# Editing a nanobody against a DUF2188 protein from Frankia

Target, a DUF2188 domain-containing protein from Frankia: MANHKVYRVVPKGGWWQIRHEESFISTHRAKDEGVSIAQKLAIKNQPSQLLLQRADGTTETEWTYDEDQLAPKV

Starting nanobody, numbered sequentially along its chain: QVQLQESGGGTVQPGGSLKLSCSAAPELFTSNYVHGWFRQAPGQEREFVAGIFLDDGDTYYADSVKGRFTISRDNAMNAVYLQMNSVKAEDTAVYYCAAERLGPNSGSGRRFSYWGQGTQVTVSS

The predicted pose of the binder on its target:
């Protein structure tokens, strides 16, 4: 993962923020919308990871996009 | 009930062109879906070829096909196409169309959830 771009969807103040590394990208009212938009960004900027985070900073779900190599996930 | 169905496969000479079609059930052809083409040659793993986002029509490609293949769509026909130009012997494969819904419930890093049956493309002189 050292060369993967990292995107995060973070719940904050009743909203869902999309970040790239530590940089803010956008904020969304709905979790589904926030995740979908973050996925599109990550897919367009492969190789990448997307982390859906909980309020306490733990990761709920992780996606890895590296379709040139089709890395399988368990 | 077939949800995705490919057509247009056949034999083409090296350097030639061929256009593949994928007909999608209406429930798979909404703005929150991404559609793609994959291929599998004998003895090889299935590999990604091209994808298209249905919300804005933006596209992305495997490096091996950039500049030669074009993915497109027809919203009125619920169809996705793969225009194959300048084909090479290594493009010989079964081509599959696929679809996936975006959102928190989509599979983590895995292949698309919906698949067609495949159509054979053979590049031979």
């Amino acid at each position: 993962m050292a060369n993967h771009k990292v995107y995060r969807v973070v719940p904050k103040g009743g909203w869902w923020q999309i970040r790239h590394e530590e940089s803010f990208i956008s904020t969304h009212r709905a979790k589904d919308e926030g995740v979908s938009i973050a996925q599109k960004l990550a897919i367009k900027n492969q190789p990448s990871q997307l982390l859906l985070q909980r309020a306490d900073g733990t990761t709920e779900t992780e996606w890895t996009y590296d379709e040139d190599q089709l890395a399988p996930k368990v | 009930q077939v949800q995705l169905q490919e057509s247009g496969g056949g034999t083409v000479q090296p350097g030639g062109s061929l256009k593949l079609s994928c007909s999608a059930a209406p429930e798979l052809f909404t703005s929150n879906y991404v559609h793609g083409w994959f291929r599998q040659a004998p003895g090889q793993e299935r590999e990604f070829v091209a994808g298209i986002f249905l919300d804005d029509g933006d596209t992305y490609y495997a490096d091996s096909v950039k500049g030669r293949f074009t993915i497109s769509r027809d919203n009125a026909m619920n169809a996705v196409y793969l225009q194959m130009n300048s084909v090479k012997a290594e493009d010989t494969a079964v081509y599959y169309c696929a679809a996936e819904r975006l959102g928190p419930n989509s599979g983590s890093g895995r292949r698309f959830s919906y698949w067609g049956q495949g159509t054979q493309v053979t590049v031979s002189s």

Every structure and outcome here reflects a computed prediction of the interface, not a laboratory measurement.

## Step 1: F53->M, S108->G

Predicted binding strength for the F53->M, S108->G variant seemed lower than for the starting design. Binder F53, in CDR2, had rested on K40, I43 and K44 of the target's helix, while S108, in CDR3, only grazed target E62 and W63. The variant could not be placed reliably. Flexible methionine may cover isoleucine and the lysines' hydrocarbon stems less well than a flat ring does. Neither edit was kept.

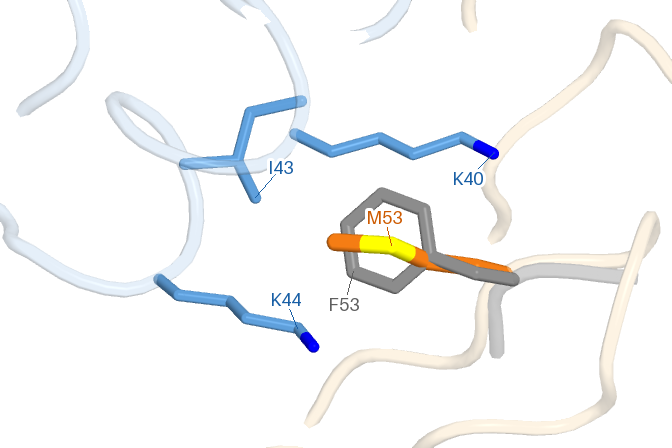
F53->M beside target K40, I43 and K44, with the old side chain gray, the new one orange and target residues blue. Dashes in these pictures mark polar contacts in a single prediction; the text counts only contacts that most of the models share.

## Step 2: F53->Y, D56->Y, S108->D

Together, F53->Y, D56->Y and S108->D were predicted to be very detrimental to binding, and were discarded. No dependable pose emerged. Binder D56, in CDR2, had formed a salt bridge with target K40, which uncharged tyrosine cannot do. The other edits added a hydroxyl to the packed ring and a negative charge near target E62, so any of them could have contributed.

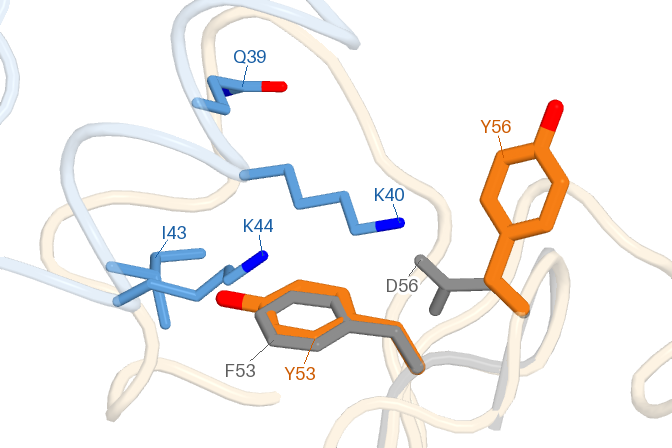
F53->Y and D56->Y with target Q39, K40, I43 and K44, the variant overlaid on the earlier pose.

## Step 3: D55->R, Y60->F

Owing to the CDR2 edits D55->R and Y60->F, the modelled complex strengthened greatly, and this became the best design so far. Binder D55 had packed and formed a salt bridge with target K40; R55 lay against target I37 instead. Binder D58 gained a salt bridge to K40, perhaps making D55's charge dispensable. F60 kept tyrosine's packing on target I43, a nonpolar contact needing no hydroxyl.

In CDR3, P104 gained packing on target K31, and S106 lost its backbone hydrogen bond to target W63. The edits' separate shares were unknown.

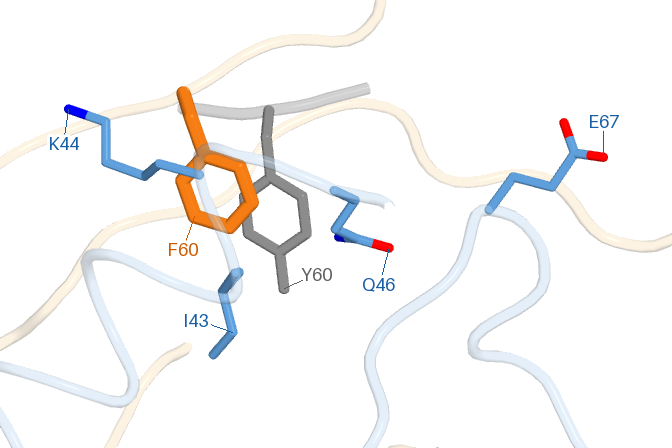
Y60->F with target I43, K44, Q46 and E67.

## Step 4: S106->D, R111->K, F112->Y

Predicted binding for the S106->D, R111->K, F112->Y variant seemed weaker than for the best design so far, which stayed in place. Binder S106 had hydrogen-bonded to target Q39 and W63, but D106 held no lasting contact. K111 lost arginine's faint touch on target Q69 and A71, and binder position 112 remained unengaged. Although binder D58 gained packing on target K40, losing the serine's bonds plausibly mattered more.

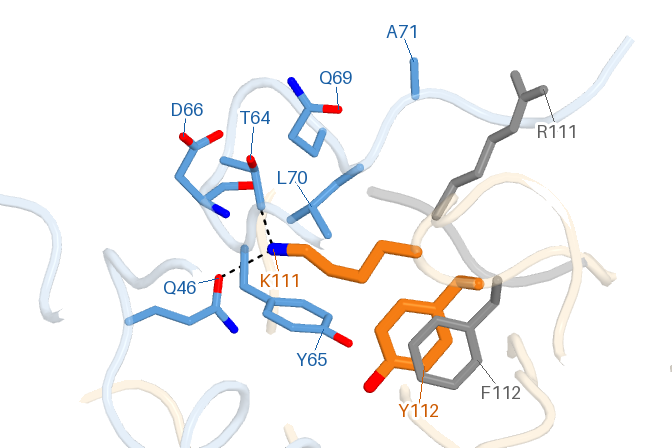
R111->K and F112->Y with target Q46, T64, Y65, D66, Q69, L70 and A71.

## Step 5: F53->L, G103->S

F53->L with G103->S was predicted to harm binding severely, and the pair was dropped. The variant's placement was uncertain. Leucine removed the binder's ring from target K40, I43 and K44. Binder G103, in CDR3, had hydrogen-bonded to target Q39 through its backbone, and a side chain might crowd that close approach or restrict the loop's shape.

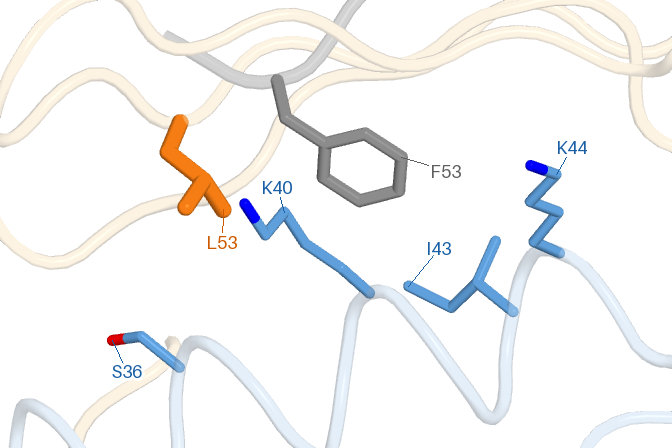
F53->L with target S36, K40, I43 and K44.

## Step 6: F60->G, G103->V

With F60->G and G103->V, the modelled complex weakened sharply, so neither was retained. There was no trustworthy pose to inspect. Glycine removed the binder side chain that had covered target I43, while branched valine added bulk where the binder's backbone had met target Q39. Lost packing and crowding were both reasonable explanations.

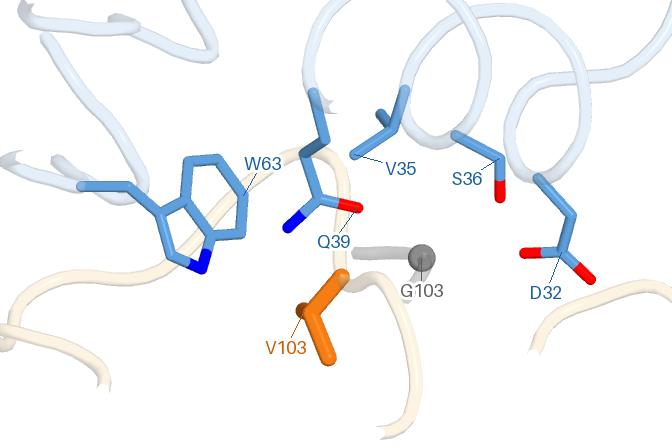
G103->V with target D32, V35, S36, Q39 and W63, the variant overlaid on the earlier pose.

## Step 7: F53->R, G109->A

Predicted binding strength for F53->R with G109->A fell far below that of the best design so far, and both were set aside. No convincing arrangement was found. Arginine brought positive charge to a binder position that had packed on target K40, I43 and K44, inviting repulsion from the lysines. Binder G109 had only brushed target W63, T64 and Y65, though alanine could also have constrained CDR3.

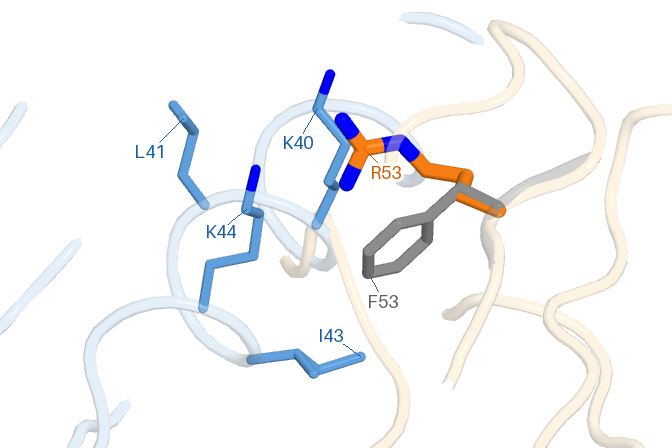
F53->R with target K40, L41, I43 and K44, the variant overlaid on the earlier pose.

## Step 8: F53->Y, L102->W

The pair F53->Y and L102->W was predicted to be highly unfavorable for binding and went no further. The pose was again unresolved. Binder L102, in CDR3, had fitted against target S36 and Q39, and binder F53 against K40, I43 and K44 farther along the helix. Both replacements were larger, suggesting that at least one site had little spare room.

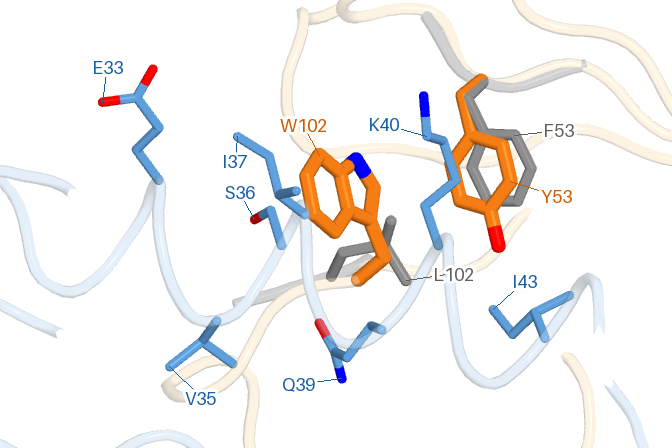
F53->Y and L102->W with target E33, V35, S36, I37, Q39, K40 and I43, the variant overlaid on the earlier pose.

## Step 9: D56->Q, S108->Y

Owing to D56->Q and S108->Y, the computed complex weakened greatly, and the best design so far stood. The variant lacked a reliable pose. Glutamine is polar but neutral, so it could not reproduce binder D56's salt bridge to target K40. Tyrosine also placed a large ring where binder S108 had merely skimmed target E62, W63 and T64.

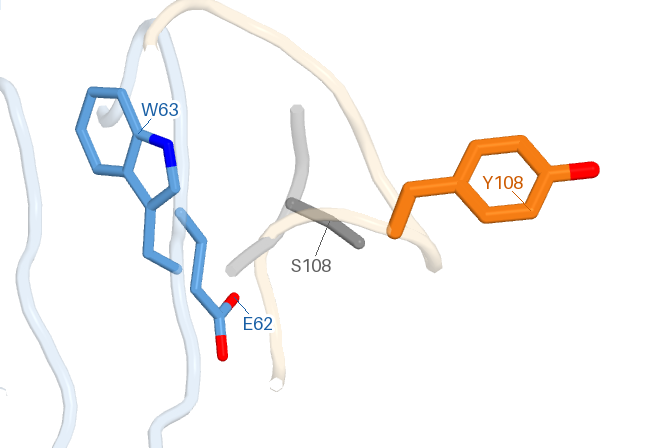
S108->Y with target E62 and W63.

## Step 10: F53->L, F60->L

Predicted binding for the F53->L, F60->L variant seemed far weaker than for the best design so far, and it was abandoned. Both binder rings had packed on target I43, with F53 also covering K40 and K44. With leucines, no credible pose remained. Since leucine is also hydrophobic, ring size or shape probably mattered at one or both positions.

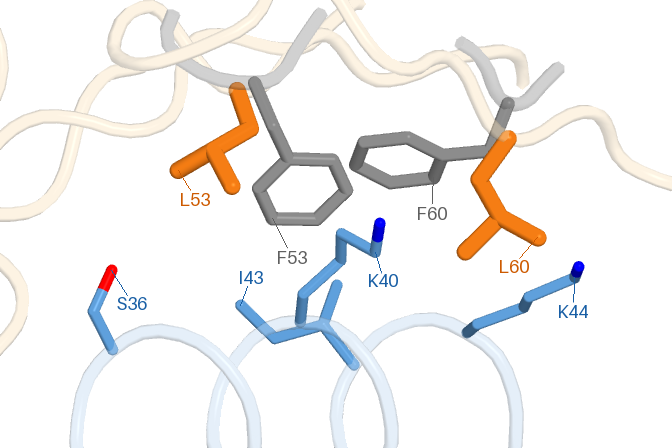
F53->L and F60->L with target S36, K40, I43 and K44.

## Step 11: L102->F, G107->V, R111->Q

The CDR3 edits L102->F, G107->V and R111->Q were predicted to be strongly detrimental and were not adopted. The binder could not be positioned with confidence. Phenylalanine enlarged the residue packed on target S36 and Q39, and valine's branching may have disturbed binder G107's backbone hydrogen bond to target W63. Binder R111 had had only marginal contact with target Q69 and A71.

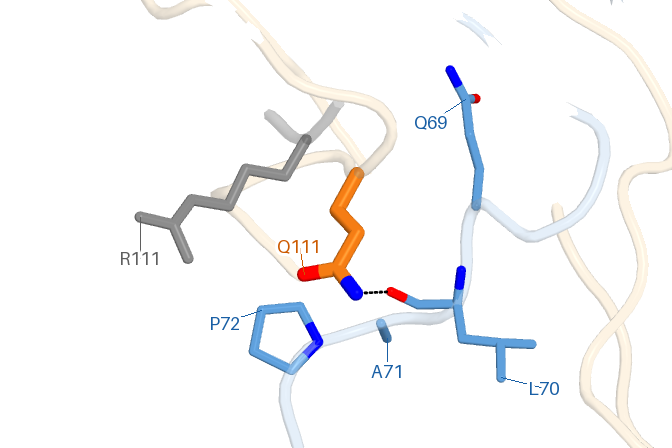
R111->Q with target Q69, L70, A71 and P72.

## Step 12: G107->Y, S113->D

With G107->Y and S113->D, the modelled complex strengthened, giving a new best design so far. Binder Y107 preserved the backbone hydrogen bond to target W63, so this position did not require glycine. D113 lightly touched target A71, where serine had made no steady contact.

Binder S108 now packed on target W63. In the binder's framework, R46 hydrogen-bonded to the backbone of target A71, and Y96 packed on target K73. This wider hold on the target's tail may explain the gain, which belonged to the edits jointly.

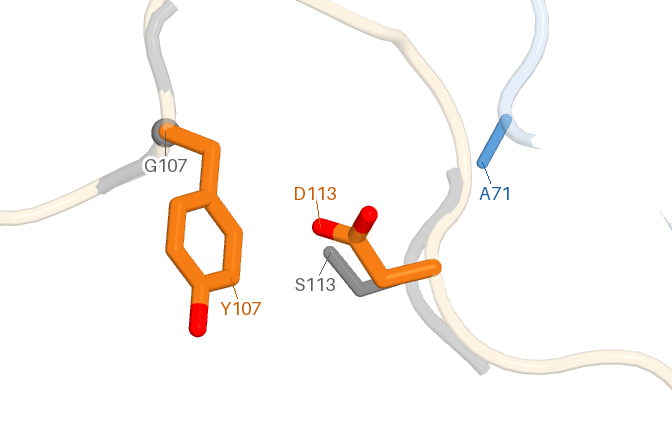
G107->Y and S113->D with target A71.

## Step 13: R55->Y, L102->S, G103->Y

Predicted binding strength for R55->Y, L102->S and G103->Y was far lower than for the best design so far, and none was kept. No clear pose survived. Binder R55 had by now been lying against target E33, and tyrosine removed its complementary charge. Serine offered less surface than binder L102 to target S36 and Q39, while tyrosine at binder 103 probably crowded the backbone's approach to Q39.

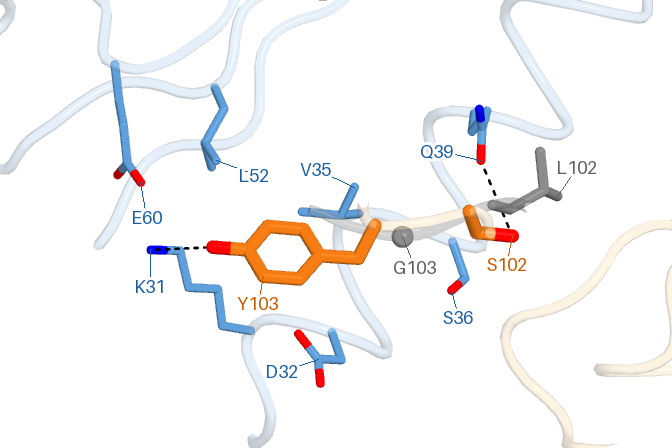
G103->Y and L102->S with target K31, D32, V35, S36, Q39, L52 and E60.

## Step 14: S108->G, F112->A

S108->G with F112->A was predicted to be detrimental to binding, so the step 12 design remained. Binder S108's packing on target W63 dwindled to a graze, and A112 lost phenylalanine's light contact with target L70 and A71.

The pose shifted. Binder F48 gained packing on target L70, and binder D58 on target K40, but binder R46 released target L70 and A71, and binder Y96 left target K73. The losses apparently outweighed the gains.

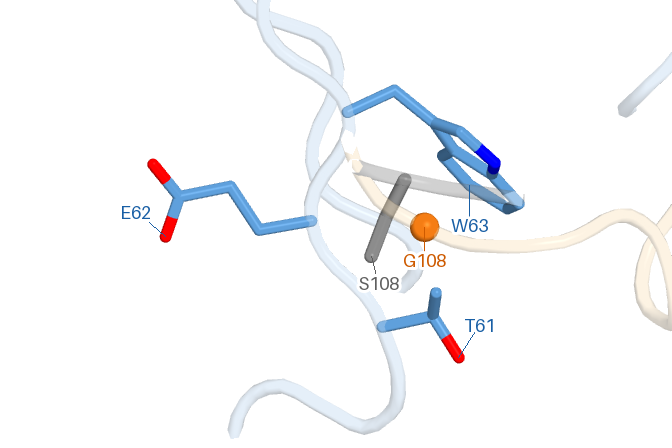
S108->G with target T61, E62 and W63.

## Step 15: N105->D, F112->A

Owing to N105->D and F112->A, the computed complex weakened, and both were left behind. Binder position 105 had no lasting contact before or after, while A112 again lost touch with target L70 and A71. Binder D58 gained packing on target K40, and binder S108 hydrogen-bonded to target E62's backbone. As in step 14, binder R46 and Y96 let go of the tail, hinting that F112 had supported that arrangement.

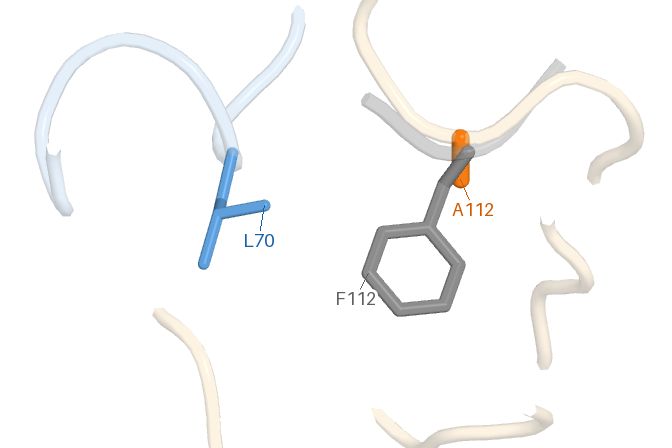
F112->A with target L70.

## Step 16: S108->G, F112->A, D113->S

Predicted binding strength for S108->G, F112->A and D113->S seemed higher than for the best design so far, and all three were carried forward. Binder G108 lost the packing on target W63, A112 lost its touch on the tail, and S113 grazed target A71 as aspartate had. The pose shifted: binder R46 and Y96 again lost their contacts, but binder V34 (CDR1) packed on target L70, and framework F38 and F48 packed on target Q69 and D68, respectively.

Only D113->S separated this variant from step 14, so serine was preferable alongside G108 and A112. Removing a negative charge may have helped the acidic tail settle, though binder 113's own contacts did not explain the difference.

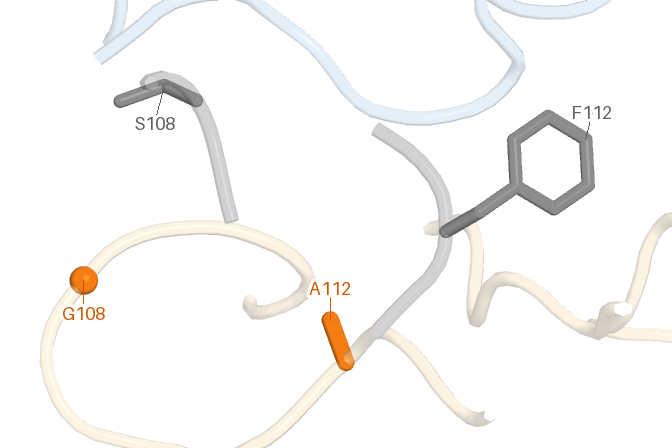
S108->G and F112->A, with the old binder overlaid on the new pose and no target residue near enough to draw.

## Step 17: G36->W, R55->P

G36->W with R55->P was predicted to damage binding badly, and neither was taken up. Binder G36, in CDR1, had just reached target L70, whereas W36 packed on both I43 and L70. P55 lost arginine's light contacts with target D32, E33, S36 and I37.

The pose moved. Binder W115 gained target P72, but binder V34, F38 and F48 lost their packing on the tail. Tryptophan may have displaced the tail, or proline may have distorted CDR2; new packing did not guarantee a better design.

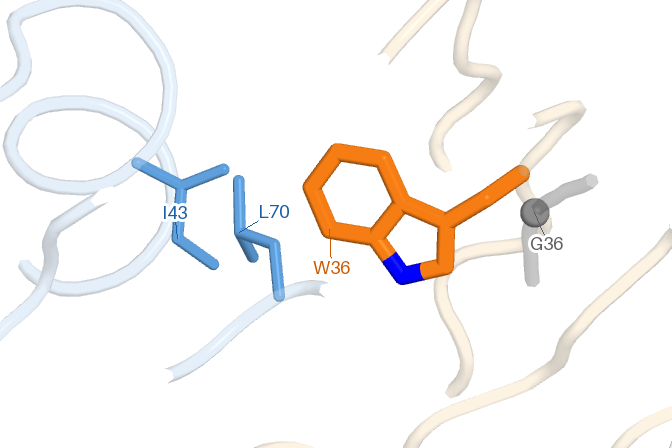
G36->W with target I43 and L70.

## Step 18: G36->A, D56->S

With G36->A and D56->S, the modelled complex weakened sharply, and the best design so far was unchanged. The variant's pose was indeterminate. Serine could not maintain binder D56's salt bridge with target K40, and even alanine might have intruded on the space between binder G36 and target L70.

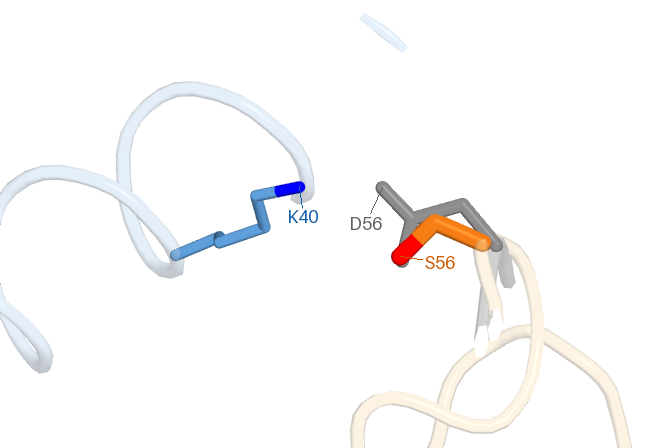
D56->S with target K40, the variant overlaid on the earlier pose.

## Step 19: R55->L, Y107->K

Predicted binding for the R55->L, Y107->K variant seemed weaker than for the best design so far, and it was not kept. Binder L55 packed on target I37 but lacked arginine's charge near target D32 and E33. Binder Y107 had spread over target T61, W63 and P72, whereas K107 only brushed W63. Binder S106 regained its backbone hydrogen bond to target W63, and binder F38 lost target Q69. Losing the ring's broad packing was a plausible cause.

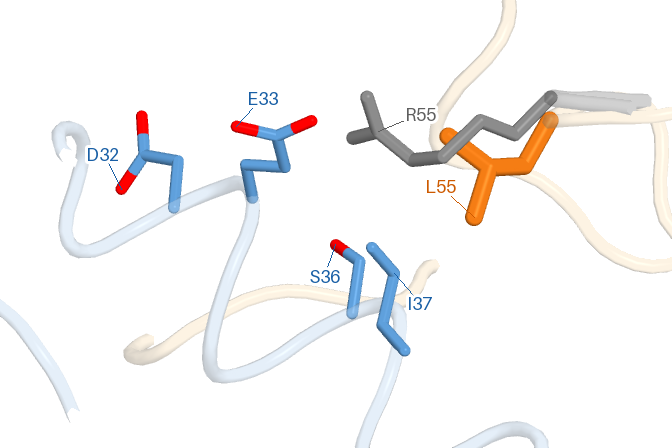
R55->L with target D32, E33, S36 and I37.

## What this target wants from a binder

The best design overall came from step 16. It carried D55->R, Y60->F, G107->Y, S108->G and F112->A, had a confidently modelled interface, and was predicted to bind far better than the start.

Final sequence: QVQLQESGGGTVQPGGSLKLSCSAAPELFTSNYVHGWFRQAPGQEREFVAGIFLRDGDTFYADSVKGRFTISRDNAMNAVYLQMNSVKAEDTAVYYCAAERLGPNSYGGRRASYWGQGTQVTVSS

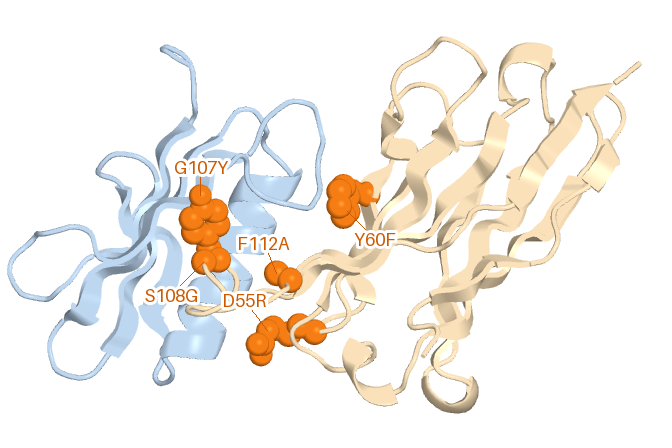
The whole final complex, with the target pale blue, the binder pale orange and side chains differing from the start as orange spheres.

On the target's helix, the predictions favored phenylalanines at binder 53 and 60 over target I43 and K44, with binder D56 and D58 pairing with target K40, and D58 also with K44. In CDR3, they favored medium-sized L102 against target S36 and Q39, glycine at 103 for the backbone bond to Q39, and P104 on target D32 and V35.

Toward the target's strand, the preferred design used the small polar binder S106 to bond with target Q39 and W63, and aromatic Y107 to cover target T61, W63 and P72. The target's tail, D68 to A71, lay against the binder's hydrophobic V34, F38, F48 and F60, together with E100. Serine was favored over aspartate at binder 113 when G108 and A112 were present.

The predictions disfavored variants that replaced binder F53, removed D56's charge, shrank F60 to leucine or glycine, resized L102, or added side chains at G36 or G103. Each such edit came with others, so these are recurring patterns, not isolated effects.